# Fitting a helical minibinder to sorting nexin-3

This site on sorting nexin-3 mixes a greasy surface of helices and loops with acidic and basic side chains. A binder has to cover the nonpolar parts without burying charges or backbone groups that lack a partner.

Target sequence: MRQFQSFSSSIESSLPQPHKQQSSSEIYAEPENFLEIEVTNPKTHFPHPDHRGMFTDYELICRTNVPAFTKRMSRVRRRYSDFELFRKCLLKELSLSSHPKIAVPHLPGKILLGNRFNDEVIQERMQSLNKWMIAVAGHPLLQSGSKVLVRFVEDEKFTG

Starting binder: MTPAQRRRAAILRRRIFQLLEFVKLFRENAEEDGYTPGDLAEVLAFHGIPLREFIARYRRVLQ

Structure prediction before any mutation:
């Protein structure tokens, strides 16, 4: 039996009420805030004919009704080094919070060995970054948004 | 359920899934990062969720 409750109430250990009957006030209740971020559409870029500076980036799609975001939907491209900078900036932002030890999980590992541009490696990396972004979207300190997060999903270029 | 209630329930399920993914990765990284489970327990308690009961309730997902 499911209840219509806020995020905090829903996962409280003392959920004292069984599934409660719907009322007209519940029908008109404001929807829960949502923050959905997806990493998809990998693309490998060849800035030079000799393959120098080859890199892969990914599409970062965000859909949200959280008021801190200026767009309900955003779509930008990000490469792995952008994710590294993002995590660093996010940790700095969180260091100023009331719970500075609730860190951001480590990114999935870099590809350091004989860098491979085959489709399977790129797909596996995409899926790992997507899982990481799902965890970021679930971070208990980021549910009302963050300035770093807004810039990461909305700005054409991410500079921190 | 009404369409609005169905939509609200779906949003809530996704938010719980996202929190579970965070908890999973946070726990996997906690020793390496030098953070303790107590840090997470403090934040979940702020949201009214005792960590031990949360883990017990969602143990299968959090493995």
């Amino acid at each position: 039996m499911r209840q219509f409750q806020s995020f905090s109430s829903s996962i409280e250990s003392s959920l004292p009420q069984p599934h409660k009957q719907q009322s007209s006030s519940e029908i008109y209740a404001e929807p829960e805030n949502f923050l959905e971020i997806e990493v998809t559409n990998p693309k490998t870029h060849f800035p030079h004919p000799d393959h120098r500076g080859m890199f892969t980036d990914y599409e970062l799609i965000c859909r949200t009704n959280v008021p801190a975001f200026t767009k309900r939907m955003s779509r930008v491209r990000r490469r792995y080094s952008d994710f590294e900078l993002f995590r660093k900036c996010l940790l700095k932002e969180l260091s100023l919070s009331s719970h500075p030890k609730i860190a951001v999980p480590h990114l999935p590992g870099k590809i350091l060995l004989g860098n491979r541009f085959n489709d399977e490696v790129i797909q596996e990396r995409m899926q790992s970054l997507n899982k990481w972004m799902i965890a970021v979207a679930g971070h208990p300190l980021l549910q009302s948004g963050s300035k770093v997060l807004v810039r990461f999903v909305e700005d054409e270029k991410f500079t921190g | 359920m009404t369409p609005a209630q169905r939509r609200r329930a779906a949003i809530l399920r996704r938010r719980i899934f996202q929190l579970l993914e965070f908890v999973k990765l946070f726990r996997e990284n906690a020793e390496e990062d030098g953070y303790t489970p107590g840090d997470l327990a403090e934040v979940l308690a702020f949201h009214g969720i005792p960590l031990r009961e949360f883990i017990a309730r969602y143990r299968r997902v959090l493995q």

All structures and effects on binding here come from prediction, so treat them as informed guesses rather than measurements. Each round modifies the best design so far, called the reference. Substitutions are always in the binder and come in pairs, so explanations are inferences.

## Round 1

According to the model, phenylalanine 17 to aspartate with phenylalanine 22 to tryptophan greatly decreases binding. In the reference's first helix, Phe17 touches target Ile134, while Phe22 nestles among target residues including Pro105, Ala135 and His139. The variant cannot be placed reliably. Charge beside a greasy residue, or an oversized ring, could be responsible.

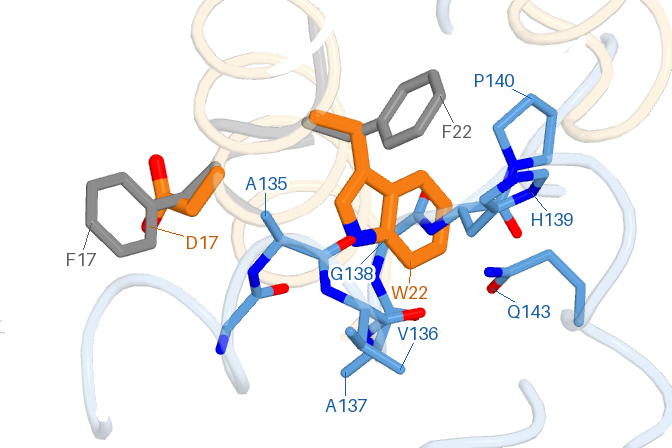
Positions 17 (Phe to Asp) and 22 (Phe to Trp), overlaid on the earlier pose near target Ile134 and His139, with old side chains gray, new ones orange and target residues blue. Throughout, dashed lines are the polar contacts of just the one model drawn; some don't hold up in repeat predictions, and the text doesn't count them.

## Round 2

Glutamine 18 to arginine with asparagine 29 to histidine is predicted to fall far short of the reference. These first-helix amides hydrogen bond to the target backbone, Gln18 at Leu35 and Asn29 at His106. No dependable binding arrangement emerges, perhaps because the larger replacements cannot match that geometry.

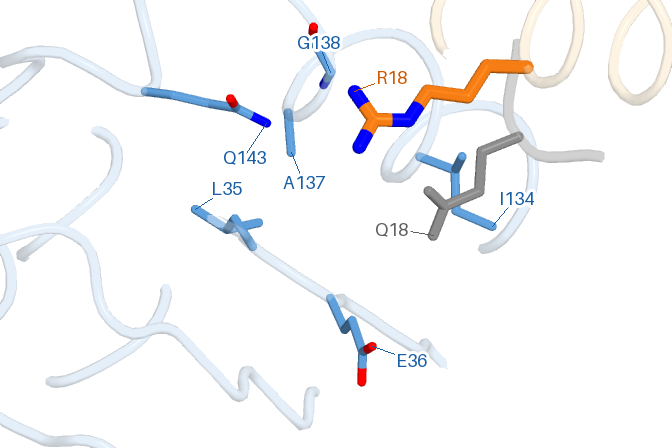
Gln18 to arginine, with target Leu35, Glu36 and Ile134.

## Round 3

The form with alanine 4 to leucine and aspartate 39 to tyrosine is expected to grip far less tightly. Ala4 has no stable contact, while Asp39, in the second helix, lies against target Lys101. Removing an acid beside a lysine may hurt, but the variant's placement is too uncertain to tell.

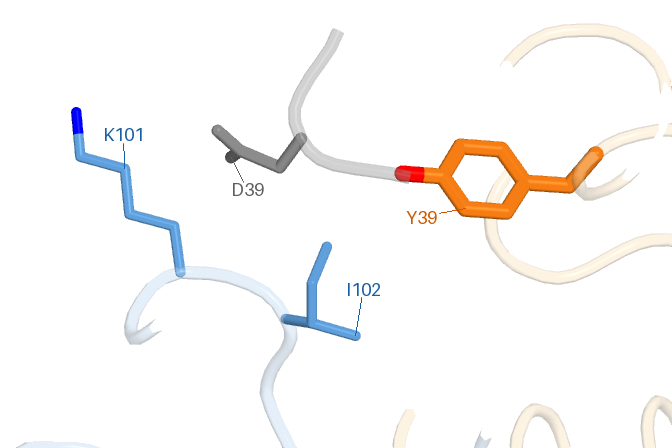
Asp39 to tyrosine, overlaid on the earlier pose beside target Lys101 and Ile102.

## Round 4

Relative to the reference, histidine 47 to tyrosine with proline 50 to isoleucine makes a better predicted binder. In the second helix, His47 only grazed the target and Pro50 had no lasting contact. The binder shifts, and both replacements meet target Pro140, with Ile50 also reaching Phe7. Added nonpolar coverage and removal of a helix proline could both help. This becomes the reference.

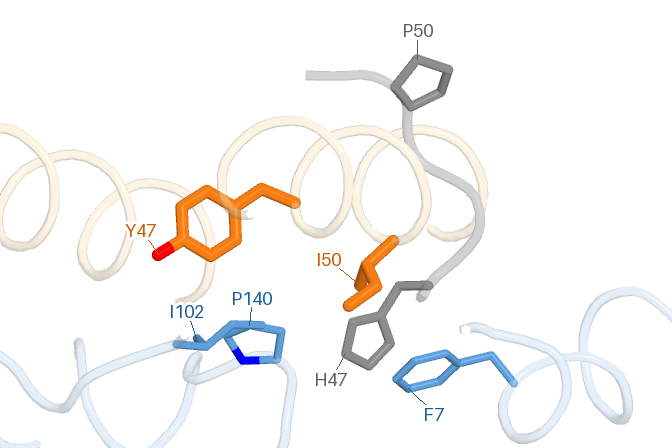
His47 to tyrosine and Pro50 to isoleucine near target Phe7, Ile102 and Pro140, with the old binder overlaid on the new pose.

## Round 5

With aspartate 33 to glutamate and isoleucine 49 to glutamate, the modelled complex is much less stable. Either acid at 33 hydrogen bonds to target His106, and neither residue at 49 engages the target. The binder shifts and its Phe22 leaves target Pro140, but the contacts do not explain so large a drop.

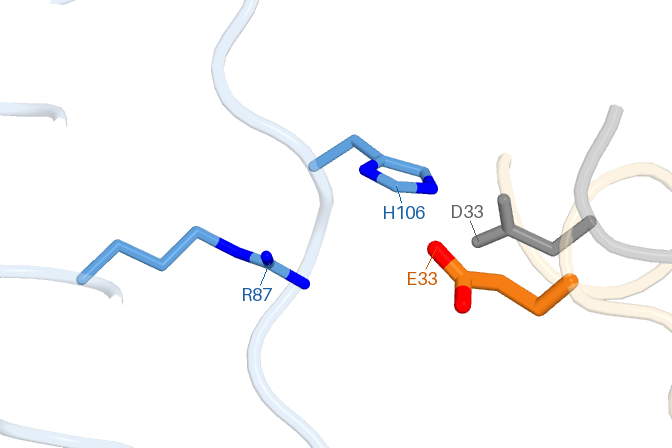
Asp33 to glutamate, with target Arg87 and His106.

## Round 6

In the model, glutamate 53 to threonine with arginine 57 to proline sharply decreases binding. These second-helix positions lose, respectively, a contact with target Ile11 and a salt bridge to target Glu32. Proline cannot replace arginine's charge and may distort the helix, making 57 a plausible source of trouble.

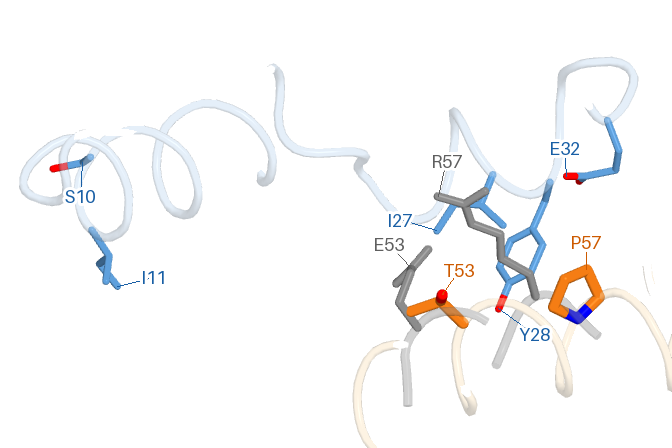
Glu53 to threonine and Arg57 to proline, with target Ile11 and Glu32.

## Round 7

Glutamine 18 to phenylalanine with isoleucine 49 to arginine badly underperforms the reference in the prediction. Phe18 rests against target Ile134 and Gly138 but cannot make glutamine's hydrogen bond to the Leu35 backbone. Position 49 still has no steady partner. Together with round 2, this suggests that the amide matters more than bulk.

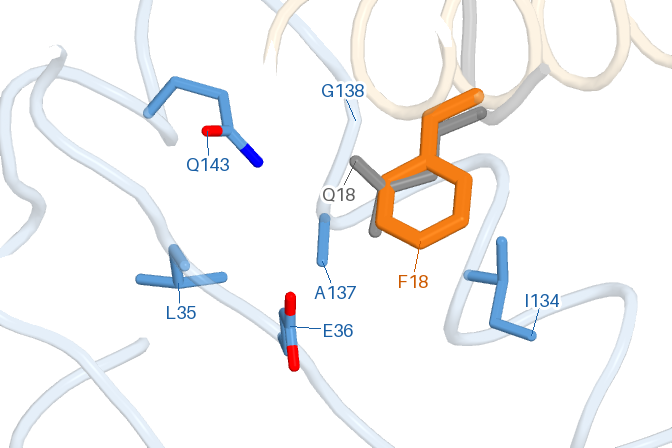
Gln18 to phenylalanine, with target Leu35, Ile134 and Gly138.

## Round 8

The form with arginine 14 to glutamine and arginine 15 to aspartate has a far weaker predicted grip. Arg14 only brushed target Glu36 and Ile134, while Arg15 hydrogen bonded to target Gln143. The binder now sits differently, with Asp15 against target Ile134. Stripping positive charge from a helix facing target glutamates is a likely cost.

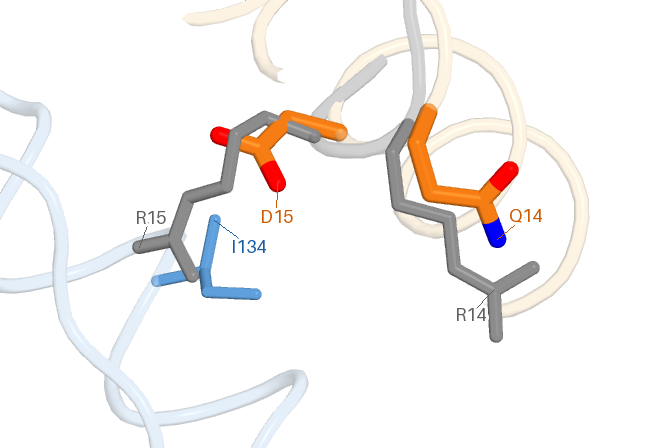
Arg14 to glutamine and Arg15 to aspartate near target Ile134, with the old binder overlaid on the new pose.

## Round 9

Compared with the reference, glutamate 21 to proline with isoleucine 50 to histidine gives a much poorer predicted binder. Glu21 lay against target Ile134 and Ala135, and Ile50 against Phe7 and Pro140. The model finds no convincing placement. Proline may kink the first helix, and histidine is a polar substitute for a greasy contact.

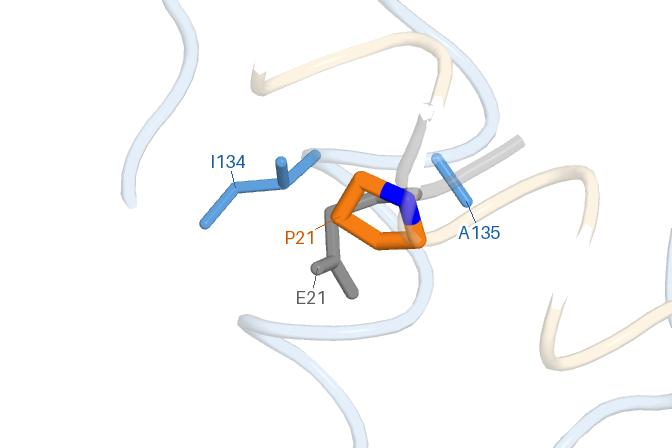
Glu21 to proline, with target Ile134 and Ala135.

## Round 10

Assuming the binder acquires glutamate 21 to leucine and tyrosine 47 to histidine, the complex is predicted to be more stable. Leu21 keeps target Ile134 and Ala135 and adds Lys131, and a hydrocarbon plausibly suits that patch better than a carboxylate. The restored His47 trades target Pro140 for a hydrogen bond to His139. As the binder shifts, its Arg14 forms a salt bridge with target Glu36. Both substitutions carry forward.

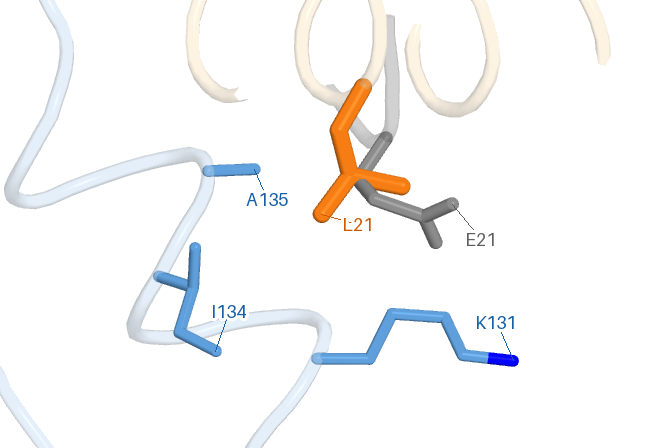
Glu21 to leucine, with target Lys131, Ile134 and Ala135.

## Round 11

The model has arginine 8 to lysine with arginine 15 to leucine decreasing binding. Lys8 keeps the salt bridge to target Glu32 but loses arginine's hydrogen bonds to the backbone of Ile27 and Glu30. Leu15 gives up the bond to target Gln143 and hardly reaches Asn33. Both changes reduce hydrogen-bond donors, which probably accounts for the loss.

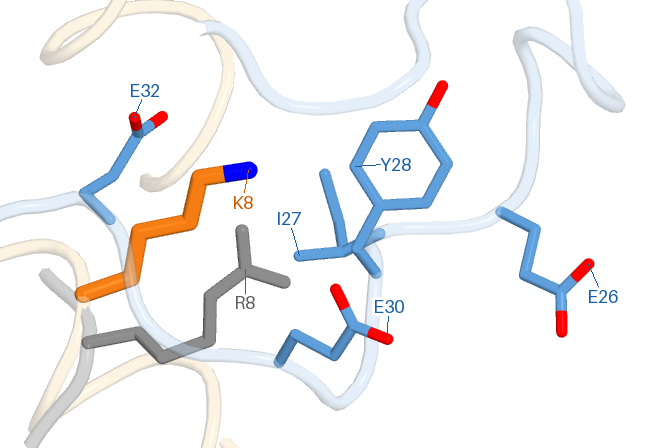
Arg8 to lysine, with target Ile27, Glu30 and Glu32.

## Round 12

Glutamine 5 to asparagine with phenylalanine 54 to valine is computed to bind far more weakly than the reference. Asn5 gains a hydrogen bond to target Glu26 where glutamine had no steady contact. Val54, however, loses the contact that the phenyl ring made with target Pro140, and that coverage may be worth more than a peripheral bond.

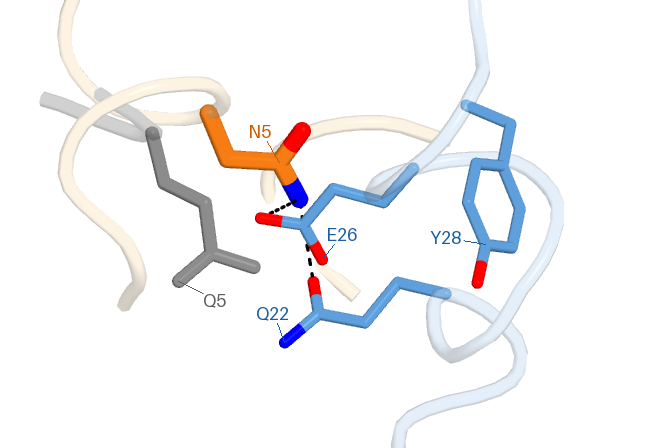
Gln5 to asparagine, with target Gln22, Glu26 and Tyr28.

## Round 13

The form with isoleucine 49 to glutamate and glutamate 53 to proline is predicted to grip more tightly. Neither second-helix position holds the target before or after, so the effect appears indirect. The binder shifts, its Arg15 bonds to the backbone of target Asn33, and its Phe22 gains target Ala103 and Val136. This is the new reference. Glu49 also appeared in round 5, which casts suspicion on Glu33 there, although the backgrounds differ.

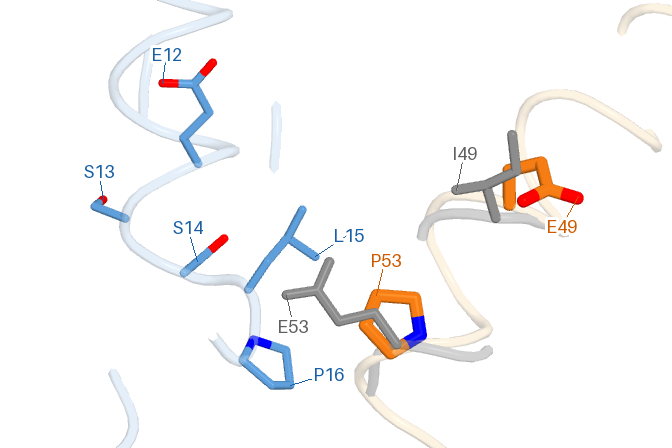
Ile49 to glutamate and Glu53 to proline, with target Glu12 through Pro16.

## Round 14

Relative to the reference, arginine 15 to lysine with histidine 47 to phenylalanine makes a roughly equivalent predicted binder. Lys15 keeps the backbone bond to target Asn33 and swaps Gln143 for a salt bridge with Glu32. Phe47 exchanges the bond to target His139 for nonpolar contact with Ile102 and Pro140. Binder Arg8 and Arg14 lose their salt bridges, so gains and losses may cancel. The reference stays.

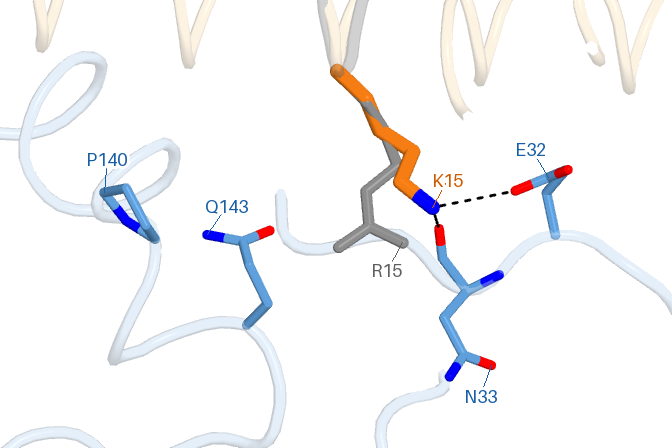
Arg15 to lysine, with target Glu32, Asn33 and Gln143.

## Round 15

Given leucine 25 to isoleucine and isoleucine 50 to proline, the complex is expected to be far less stable. Ile25 retains target Pro105 and adds Lys131, while Pro50 retains Pro140 but loses Leu141. Reduced coverage, or a second proline close to binder Pro53, could be costly, as could isoleucine's branching within the first helix.

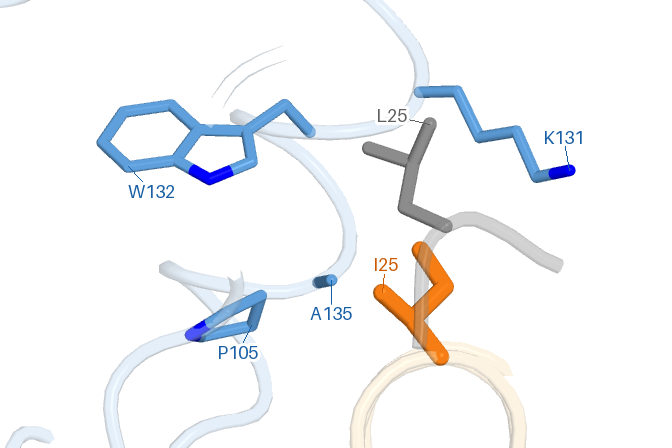
Leu25 to isoleucine, with target Pro105, Lys131 and Trp132.

## Round 16

According to the model, phenylalanine 22 to isoleucine with phenylalanine 46 to serine greatly decreases binding. Ile22 keeps most of the ring's neighbours but no longer reaches target His139. Ser46, in the second helix, bonds to the backbone of target Lys101 but abandons Ile102 and Leu141. The smaller side chains probably leave this greasy surface underfilled.

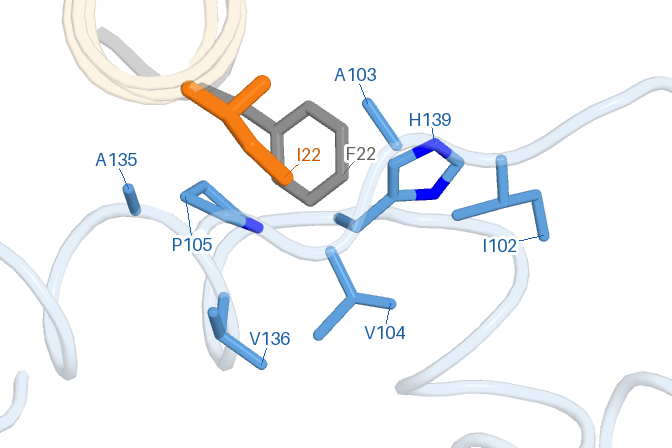
Phe22 to isoleucine, with target Ala103, Pro105, Val136 and His139.

## What this target wants

The best design comes from round 13 and is predicted to bind far better than the start, with a confidently modelled interface. It carries Leu21, Glu49, Ile50 and Pro53, with position 47 back at histidine.

Final binder: MTPAQRRRAAILRRRIFQLLLFVKLFRENAEEDGYTPGDLAEVLAFHGEILRPFIARYRRVLQ

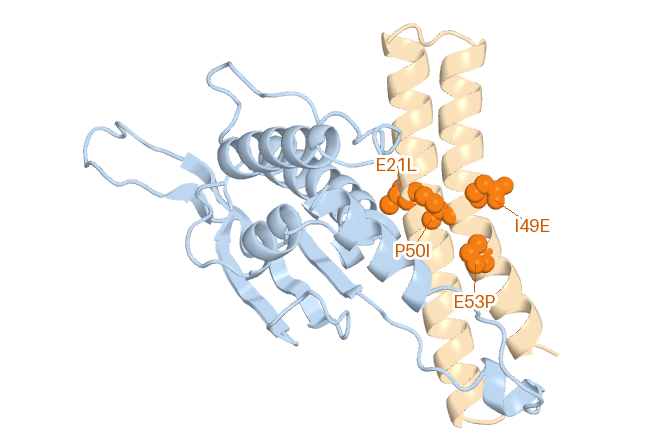
The final complex, with the target pale blue, the binder pale orange and side chains that differ from the start as orange spheres.

The predictions favor a nonpolar centre: binder Leu21 against target Ile134 and Ala135, Phe22 between target Pro105 and His139, Leu25 on Pro105, and binder Phe46, Ile50 and Phe54 over target Ile102, Pro140 and Leu141. Position 47 appears to accept either a hydrogen-bonding or a nonpolar ring.

Around that centre, they favor amides at binder 18 and 29 to meet the target backbone, and aspartate at 33 for target His106. Arginines at 8, 14 and 57 pair with target Glu32 and Glu36, and position 15 seems to want a positive hydrogen-bond donor.

They disfavor shrinking the central phenylalanines, enlarging Phe22, replacing the amides with bulkier groups and removing positive charge near the acids. Proline accompanies large predicted losses at 21, 50 and 57, yet is accommodated at 53. Since no substitution is tested alone, these preferences remain tentative.